Reworking a Minibinder for a DUF86 Domain Protein

The target is a DUF86 domain-containing protein from the Terrabacteria group, and the sequence below may be only one domain of it. The binder is a small designed protein of 93 residues.

Target sequence: MSKIDDLTRLKHIRDASERIIQFTEGRSRSDLDTDEMLALALVRLVEIIGEAANHISPDCQGNYSNIPWRQMIGMRNRLVHAYFDVDLDILWVVVSRNIPTVLGQITTVLAMLENQ

The binding site combines helices and a loop. The helices supply two positively charged residues, Arg70 and Arg78, along with Gln71, Asn77, Asn98 and the hydrophobic Ile90, Val93 and Val94. The loop adds Val80, His81, Ala82 and two acids, Asp85 and Asp87.

Starting binder: SEEFKKQLLPRLKILEPILKEALADTSEEGKEKVQKKVNAFQKDFNHMAVAAPGPPDETLDFIEMVDKVLDLAREDNFEEAFKVLIELIKKVQ

Computed backbone of the complex, before any changes:
């Protein structure tokens, strides 16, 4: 894996995280019960984050070990129980608690790498 | 942690006979019954795993082994799923 591939995947994580925050602005857990398009979009964005994290090189993950790479990779497995059976309680915890923290961490890493 | 293992072990003991059922009944109806039970297990396990805030590496190792068992079971690879489950039970005990 090249350094440029890692930078691209970090940007994918940042961009997907920013969209999650944008889509959930002014929303609550109950909106997931009534807005299926919102719920499906959030699931896809979480999947993108996990896929991008999974393809970041071991060296990069080791250099920034304070980022919870293993938890990010595993987030989709916590959301889905069968084809299209999404756990909305877990989805809400992920998008409202975990993702804002991840965005902050990834933004810091990107700032450090882009100043090299 | 010891608390996570204490919660995990009873769940693995419930999953064990579910996978044995799949090994004993290879009909499409039998597989469908097992897949419903696997899905119910996954739902319960996911809530348990999410409740473990900032889990240590050992806890993440156990979670990932459960995920491997469930992935194999969803692919109808019940023999390998069962082998991984037995290994996991030994590690948790």
């Amino acid at each position: 894996m090249s350094k440029i591939d890692d930078l691209t995947r970090l940007k994918h994580i940042r961009d997907a995280s920013e969209r999650i925050i944008q889509f959930t602005e002014g929303r609550s857990r109950s909106d997931l019960d009534t807005d299926e398009m919102l719920a499906l979009a959030l699931v896809r964005l979480v999947e993108i984050i996990g896929e991008a994290a999974n393809h970041i090189s071991p060296d990069c993950q080791g250099n920034y070990s304070n980022i919870p790479w293993r938890q990010m990779i595993g987030m989709r497995n916590r959301l889905v129980h069968a084809y299209f059976d999404v756990d909305l309680d877990i989805l809400w915890v992920v998008v409202s608690r975990n993702i804002p923290t991840v965005l902050g961490q990834i933004t810091t890493v990107l700032a450090m790498l882009e100043n090299q | 942690s010891e608390e996570f293992k204490k919660q995990l072990l009873p769940r693995l003991k419930i999953l064990e006979p579910i996978l044995k059922e799949a090994l004993a009944d290879t009909s499409e109806e039998g597989k469908e019954k097992v897949q419903k039970k696997v899905n119910a297990f996954q739902k319960d396990f996911n809530h348990m795993a999410v409740a473990a805030p900032g889990p240590p590496d050992e806890t993440l190792d156990f979670i990932e082994m459960v995920d491997k068992v469930l992935d194999l079971a969803r692919e109808d690879n019940f023999e390998e799923a069962f082998k991984v489950l037995i290994e996991l039970i030994k590690k948790v005990q």

The binder met this site mainly with its second and third helices. On helix 2, Lys43, Asn46, His47 and Val50 faced the target. On helix 3, Asp57, Asp61 and Glu64 formed salt bridges with the target's Arg70, Leu60 lay against that same arginine, and Asp67 engaged Asn77 and Arg78. Pro55, in the loop between, touched Gln71.

Every structure and every verdict here comes from computation, not from a laboratory measurement. Each trial changed the working design, meaning the best one so far, and a change was kept only if the prediction improved.

Trial 1 was Gln42Arg, on the binder's helix 2. The glutamine had only grazed the target's Asn77, Val80 and His81. In our computational screen, Gln42Arg was predicted to strengthen binding, and it was carried forward. The arginine side chain hydrogen-bonded to the backbone of His81 and lay against that residue, probably because it is longer than glutamine. Two contacts elsewhere dropped out: Val50 with Arg78, and Pro55 with Gln71.

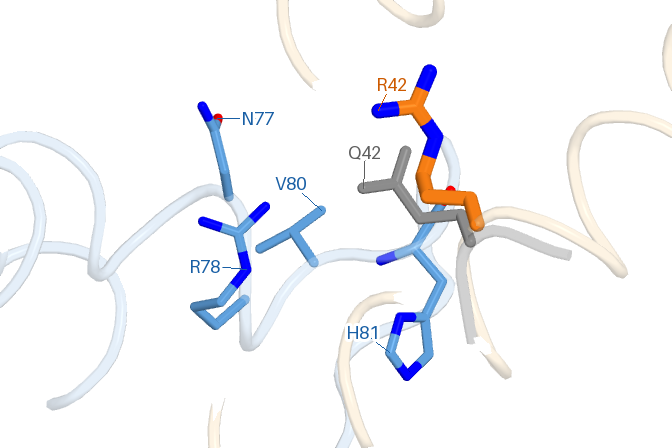
Close-up of Gln42Arg near target residues Asn77, Arg78, Val80 and His81, with the old side chain in gray, the new one in orange and the target's residues in blue. Here and below, any dashes link polar atoms that lie close in one sampled model; the text counts only contacts that most of the models share.

Trial 2 was Val50Leu, also on helix 2, where the valine touched the target's Ile90. As far as predicted binding goes, Val50Leu was detrimental, and the working design kept its valine. Leucine still met Ile90 and added Val93, while the binder's His47 gained a contact with Asp87. The contacts therefore don't explain the loss; more hydrophobic contact was not enough by itself.

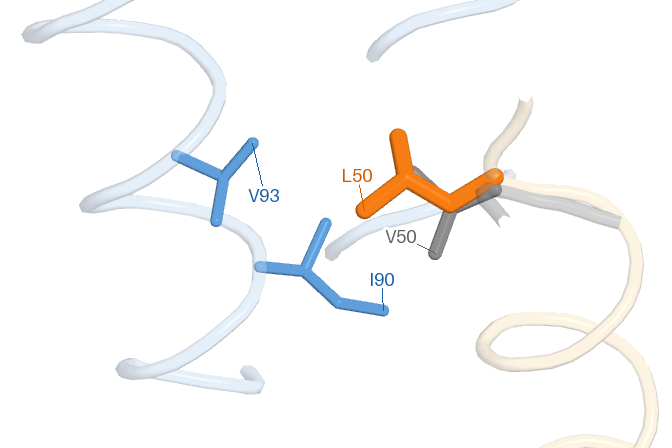
Close-up of Val50Leu beside target residues Ile90 and Val93.

Trial 3 was Asp67Glu, on helix 3. The aspartate hydrogen-bonded to the target's Asn77, lay against it, and formed a salt bridge with Arg78. Asp67Glu against the target: by prediction, a steep regression from the working design, so it was dropped. The model could not place the glutamate with confidence. Since the charge was unchanged, the extra length is the likely problem.

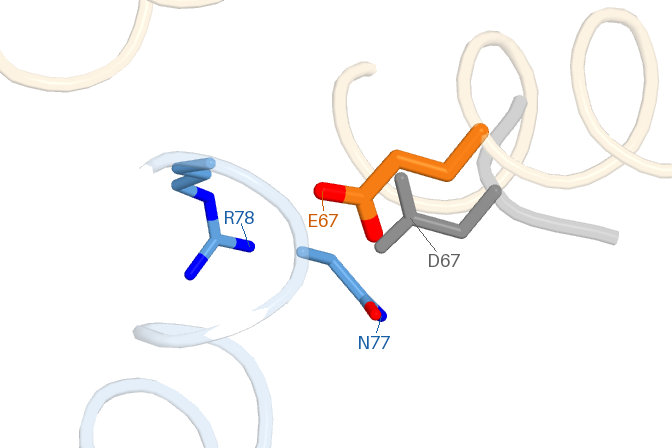
Close-up of Asp67Glu beside target residues Asn77 and Arg78.

Trial 4 combined three mutations: His47Arg, Val50Pro and Pro56Ser. His47 hydrogen-bonded to the target's Asp87 and touched Ile90, Val50 also touched Ile90, and Pro56 had no steady contact. Relative to the working design, the trio made the predicted interaction with the target much weaker, and none of it was kept. No new side chain was placed reliably. Proline tends to disrupt helices, so Val50Pro is a plausible culprit, but the trial cannot separate the three.

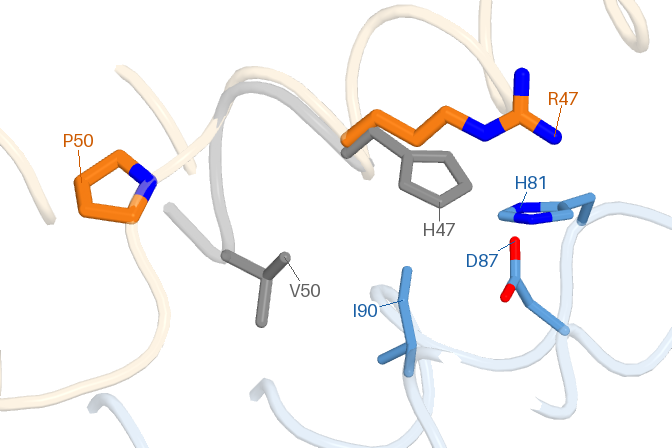
Close-up of His47Arg and Val50Pro near target residues His81, Asp87 and Ile90, with the variant laid onto the earlier design's pose.

Trial 5 was Val50Phe, returning to the position that touched the target's Ile90. The Val50Phe change seemed to help in the prediction, and it joined the working design. Phenylalanine reached Ile90, Val93 and Val94, and the binder's Pro55 regained its contact with Gln71. A broad aromatic ring probably suits this hydrophobic patch, covering more of it than valine or leucine did.

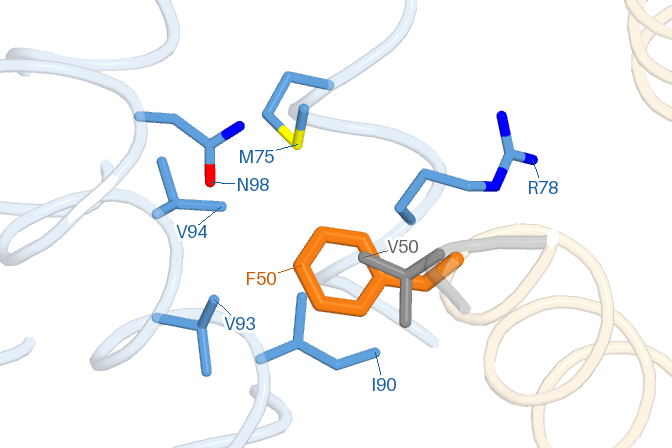
Close-up of Val50Phe among target residues Arg78, Ile90, Val93 and Val94.

Trial 6 was Glu64Ser, on helix 3, where the glutamate formed a salt bridge with the target's Arg70. In our computational screen, Glu64Ser was predicted to weaken binding greatly, and the glutamate stayed. Serine made only a marginal contact with Arg70. It is short and uncharged, so it cannot replace the salt bridge, which likely accounts for much of the loss.

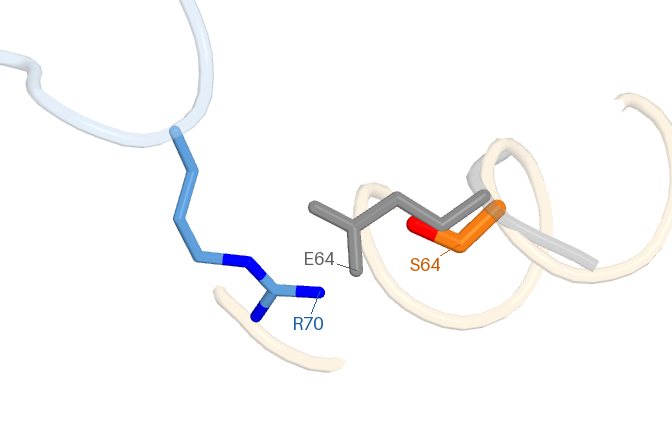
Close-up of Glu64Ser beside target residue Arg70.

Trial 7 was Asn46Met, on helix 2. The asparagine side chain hydrogen-bonded to the backbone of the target's Asn77 and to Arg78 and His81, and it also lay against the latter two. As far as predicted binding goes, Asn46Met was strongly detrimental, and the asparagine was retained. The methionine had no dependable position in the model. Its side chain is about as long as they come without charge, but it is poorly suited to replacing asparagine's hydrogen bonds.

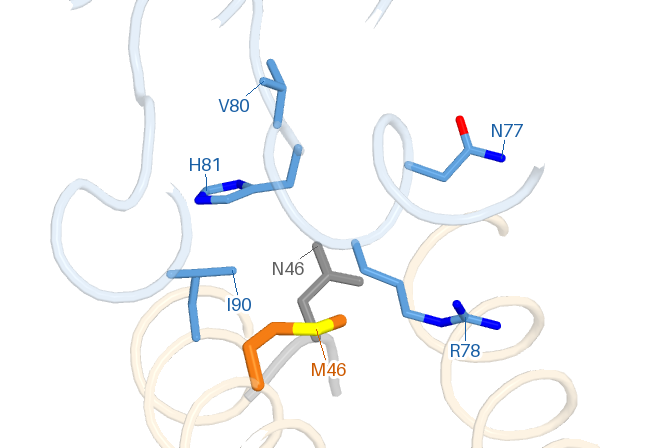
Close-up of Asn46Met near target residues Asn77, Arg78 and His81.

Trial 8 was Lys43Tyr, on helix 2, where the lysine rested against the target's His81. Lys43Tyr against the target: a large predicted regression from the working design, which therefore did not change. The tyrosine's placement was uncertain. The swap gave up a flexible, positively charged chain for a rigid ring, and either difference could matter.

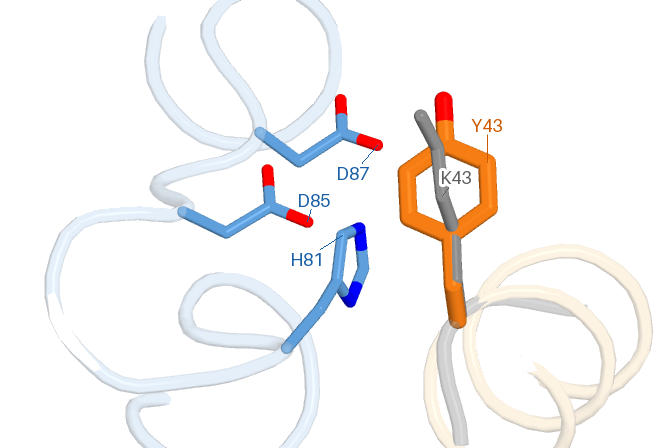
Close-up of Lys43Tyr near target residues His81, Asp85 and Asp87, with the variant laid onto the earlier design's pose.

Trial 9 joined Arg42Asn, Phe45Leu and Pro55Ala. Arg42 held the backbone of the target's His81, Phe45 made slight contact with Arg78, and Pro55 touched Gln71. Relative to the working design, this set made the predicted interaction much weaker, and all three were discarded. None of the new residues was modelled reliably. Asparagine is shorter than arginine and carries no charge, which may have cost the His81 contact, but the blame cannot be divided.

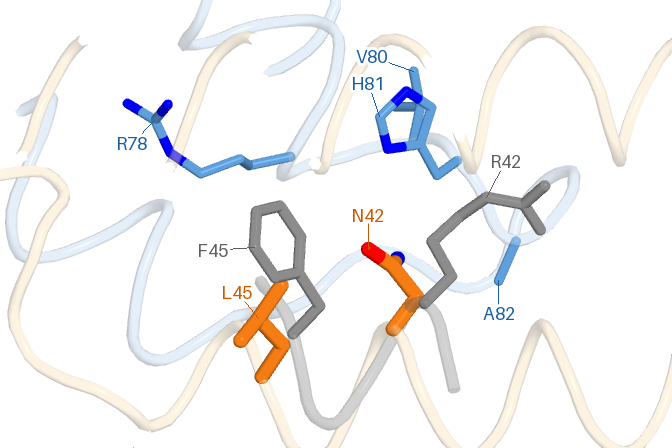
Close-up of Arg42Asn and Phe45Leu near target residues Arg78, Val80, His81 and Ala82.

Trial 10 joined Ala52His, Leu60Asp and Lys90Leu. Only Leu60 had a steady contact, lying against the target's Arg70. The combined change seemed to hurt badly in the prediction, and the working design stood. Asp60 still lay against Arg70, and the other two new residues made no steady contact, though the binder's Ala49 lost its touch on Arg78. That small difference does not explain so large a drop.

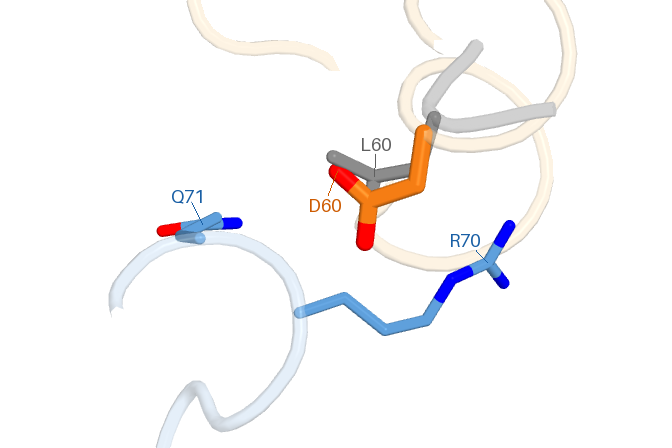
Close-up of Leu60Asp beside target residues Arg70 and Gln71.

Trial 11 was Lys43Asn, at the lysine that rested against the target's His81. In our computational screen, Lys43Asn was predicted to weaken binding greatly, so the lysine remained. The asparagine could not be positioned with confidence. Like the tyrosine tried earlier, it lacks lysine's positive charge, which may be useful near the acids of the target's loop, although no salt bridge was modelled there.

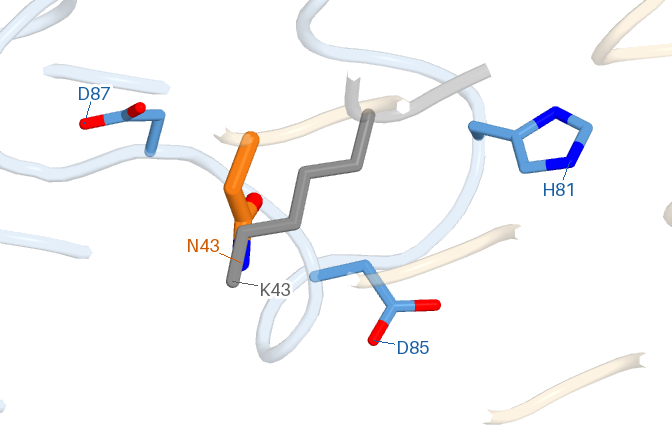
Close-up of Lys43Asn near target residues His81, Asp85 and Asp87.

Trial 12 joined Asp57Glu, Leu60Glu and Arg74Tyr, all on helix 3. Asp57 formed a salt bridge with the target's Arg70, Leu60 lay against the same residue, and Arg74 only skimmed His81. As far as predicted binding goes, the trio was strongly detrimental, and none of it was adopted. All three new side chains were left unresolved. Extra negative charge near Arg70 brought no visible benefit, but the individual effects remain unknown.

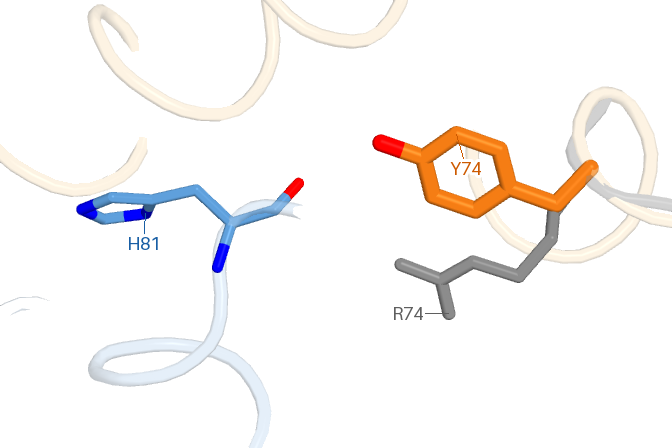
Close-up of Arg74Tyr near target residue His81, with the variant laid onto the earlier design's pose.

Trial 13 joined His47Leu, Leu60His and Asp67Glu. His47 bonded to the target's Asp87 and touched Ile90, Leu60 lay against Arg70, and Asp67 held Asn77 and Arg78. The trio against the target: a large predicted regression from the working design, which was left as it was. The new residues had no trustworthy placement. Asp67Glu had already done great harm alone, so it may account for much of this; the other two cannot be judged.

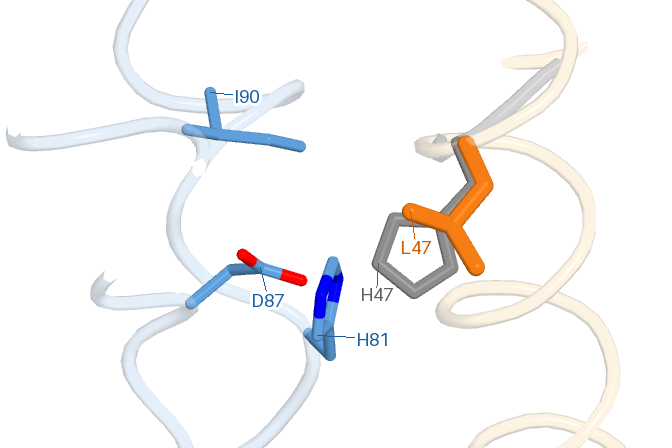
Close-up of His47Leu near target residues His81, Asp87 and Ile90, with the variant laid onto the earlier design's pose.

Trial 14 was Asp67Trp, at the aspartate that held the target's Asn77 and Arg78. Relative to the working design, Asp67Trp made the predicted interaction much weaker, and the aspartate was kept. The tryptophan was not confidently placed. It is bulky and uncharged, so it could not preserve the salt bridge to Arg78.

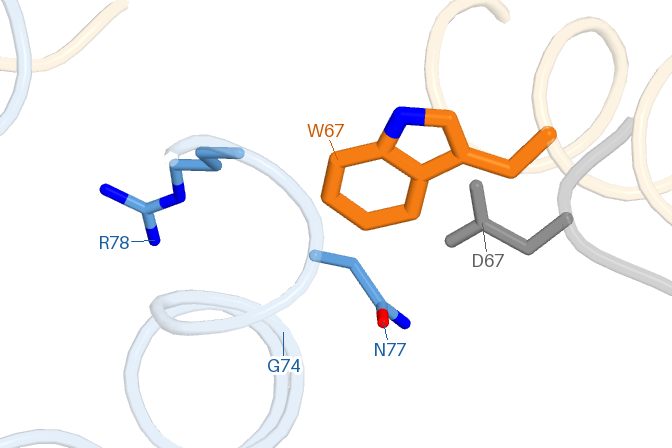
Close-up of Asp67Trp beside target residues Gly74, Asn77 and Arg78.

Trial 15 was Phe45Tyr, on helix 2, where the phenylalanine made slight contact with the target's Arg78. The Phe45Tyr change seemed to hurt severely in the prediction, and phenylalanine stayed. The model gave no clear position for the tyrosine. So weak an original contact does not explain the size of the loss.

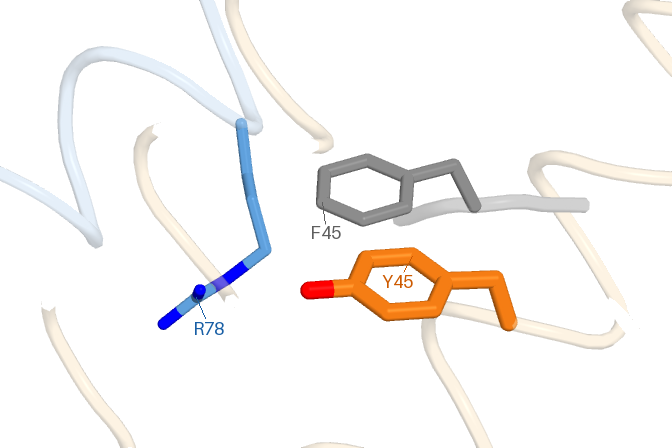
Close-up of Phe45Tyr beside target residue Arg78.

Trial 16 was Ala49Glu, on helix 2, where the alanine lay against the target's Arg78. In our computational screen, Ala49Glu was predicted to weaken binding greatly, and the alanine was kept. The glutamate's position was unclear. Its charge is opposite to arginine's, yet that did not rescue it; the likelier issue is its size in a spot that had held a small residue.

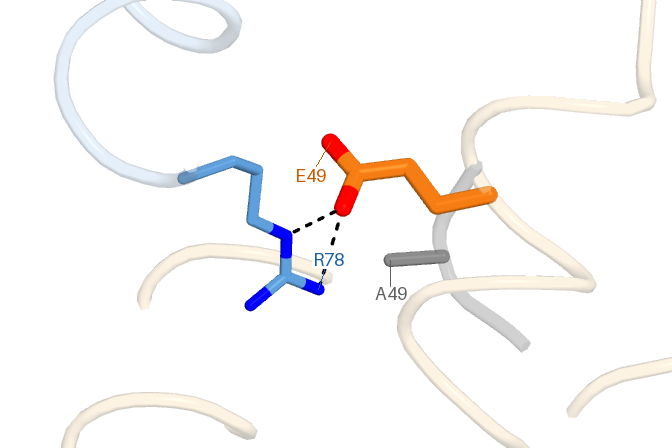
Close-up of Ala49Glu beside target residue Arg78.

Trial 17 joined Asn39Asp, His47Arg and Gly54Asp. Asn39 touched the target's Ala82, His47 bonded to Asp87 and touched Ile90, and Gly54 had no steady contact. As far as predicted binding goes, the trio was beneficial, and all three entered the working design. Arg47 formed a salt bridge with Asp87 while giving up Ile90, Asp39 still touched Ala82, Asp54 made no steady contact, and the binder's Phe50 gained Arg78. The new pairing of opposite charges is a reasonable explanation, but the trial does not isolate it.

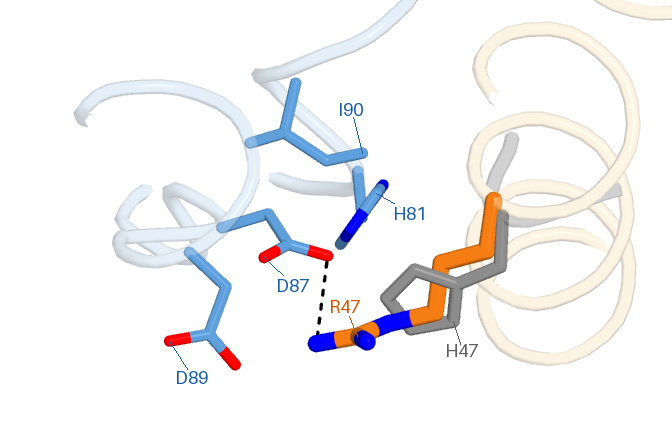
Close-up of His47Arg near target residues His81, Asp87 and Ile90.

Trial 18 joined Pro55Leu, Leu60Val and Glu64Tyr. Pro55 touched the target's Gln71, Leu60 lay against Arg70, and Glu64 formed a salt bridge with Arg70. The trio against the target: a steep predicted regression from the working design, and it was set aside. No new side chain settled into a reliable position. Tyrosine cannot supply glutamate's negative charge, which probably contributed, though the other two changes may have as well.

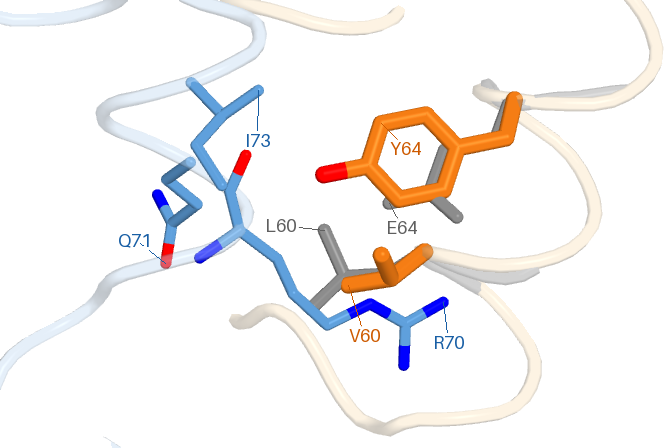
Close-up of Glu64Tyr and Leu60Val near target residues Arg70, Gln71 and Ile73, with the variant laid onto the earlier design's pose.

Trial 19 joined Asp39Ile, Asn46Arg and Asp61His. Asp39 touched the target's Ala82, Asn46 held Asn77, Arg78 and His81, and Asp61 formed a salt bridge with Arg70. Relative to the working design, the trio made the predicted interaction much weaker, and it was rejected. None of the replacements was placed with confidence. Arg46 would bring positive charge close to the target's Arg78, a likely clash of like charges, but its share of the loss is unknown.

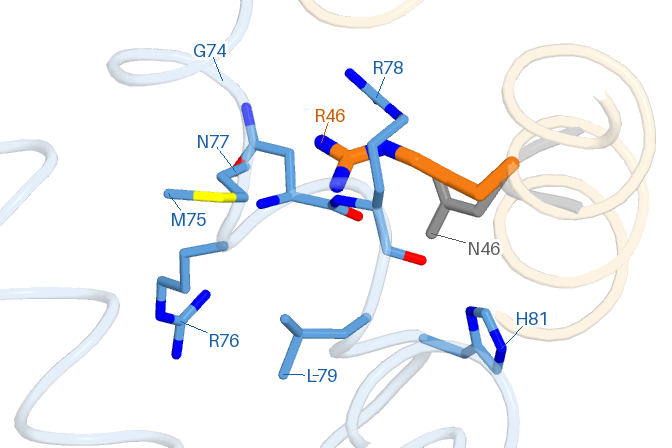
Close-up of Asn46Arg near target residues Asn77, Arg78 and His81, with the variant laid onto the earlier design's pose.

The best design overall was the one from trial 17. It carries Asn39Asp, Gln42Arg, His47Arg, Val50Phe and Gly54Asp, and it is predicted to bind far better than the starting design.

Final binder: SEEFKKQLLPRLKILEPILKEALADTSEEGKEKVQKKVDAFRKDFNRMAFAAPDPPDETLDFIEMVDKVLDLAREDNFEEAFKVLIELIKKVQ

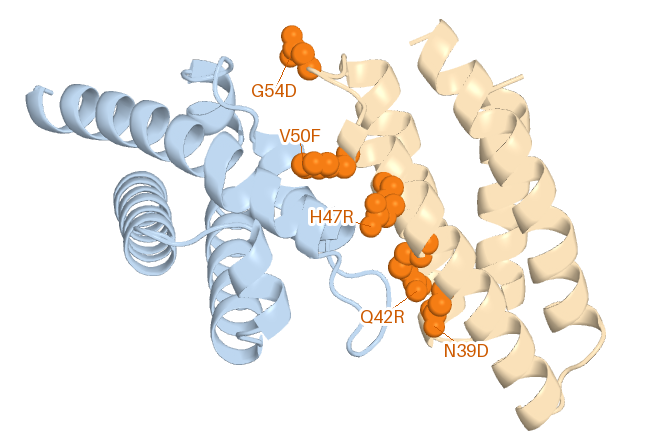
The whole final complex, with the target in pale blue, the binder in pale orange and the side chains that differ from the start as orange spheres.

What does this target want from a binder? The predictions favor acids facing its two arginines. Binder Asp67 is the most exacting case: glutamate and tryptophan each failed alone, so both the charge and the short reach seem to matter. Glu64 should keep its charge for Arg70, since serine alone was costly. Asp57 and Asp61 make similar salt bridges, but they were changed only alongside other residues, so their importance is less certain.

On helix 2, the predictions favor asparagine at position 46, where it bonds with Asn77, Arg78 and His81, and lysine at 43, against His81. Arginine at 42 helped by gripping the backbone of His81. Position 50 wants a broad aromatic such as phenylalanine over Ile90, Val93 and Val94; leucine was worse than valine there, so simply adding bulk is not a safe rule. Arginine at 47 can pair with Asp87, though it appeared in both a failed and a successful combination, and its own effect is unproven.

Some positions call for restraint. Ala49 is best left small, and Phe45 best left alone even though its contacts don't show why. Every set that replaced Leu60 fared badly, always with other changes present, so keeping leucine is the cautious choice, as is keeping Pro55. Above all, the predictions advise against giving up the charged and hydrogen-bonding contacts to Arg70, Asn77 and Arg78 in exchange for neutral or greasy side chains.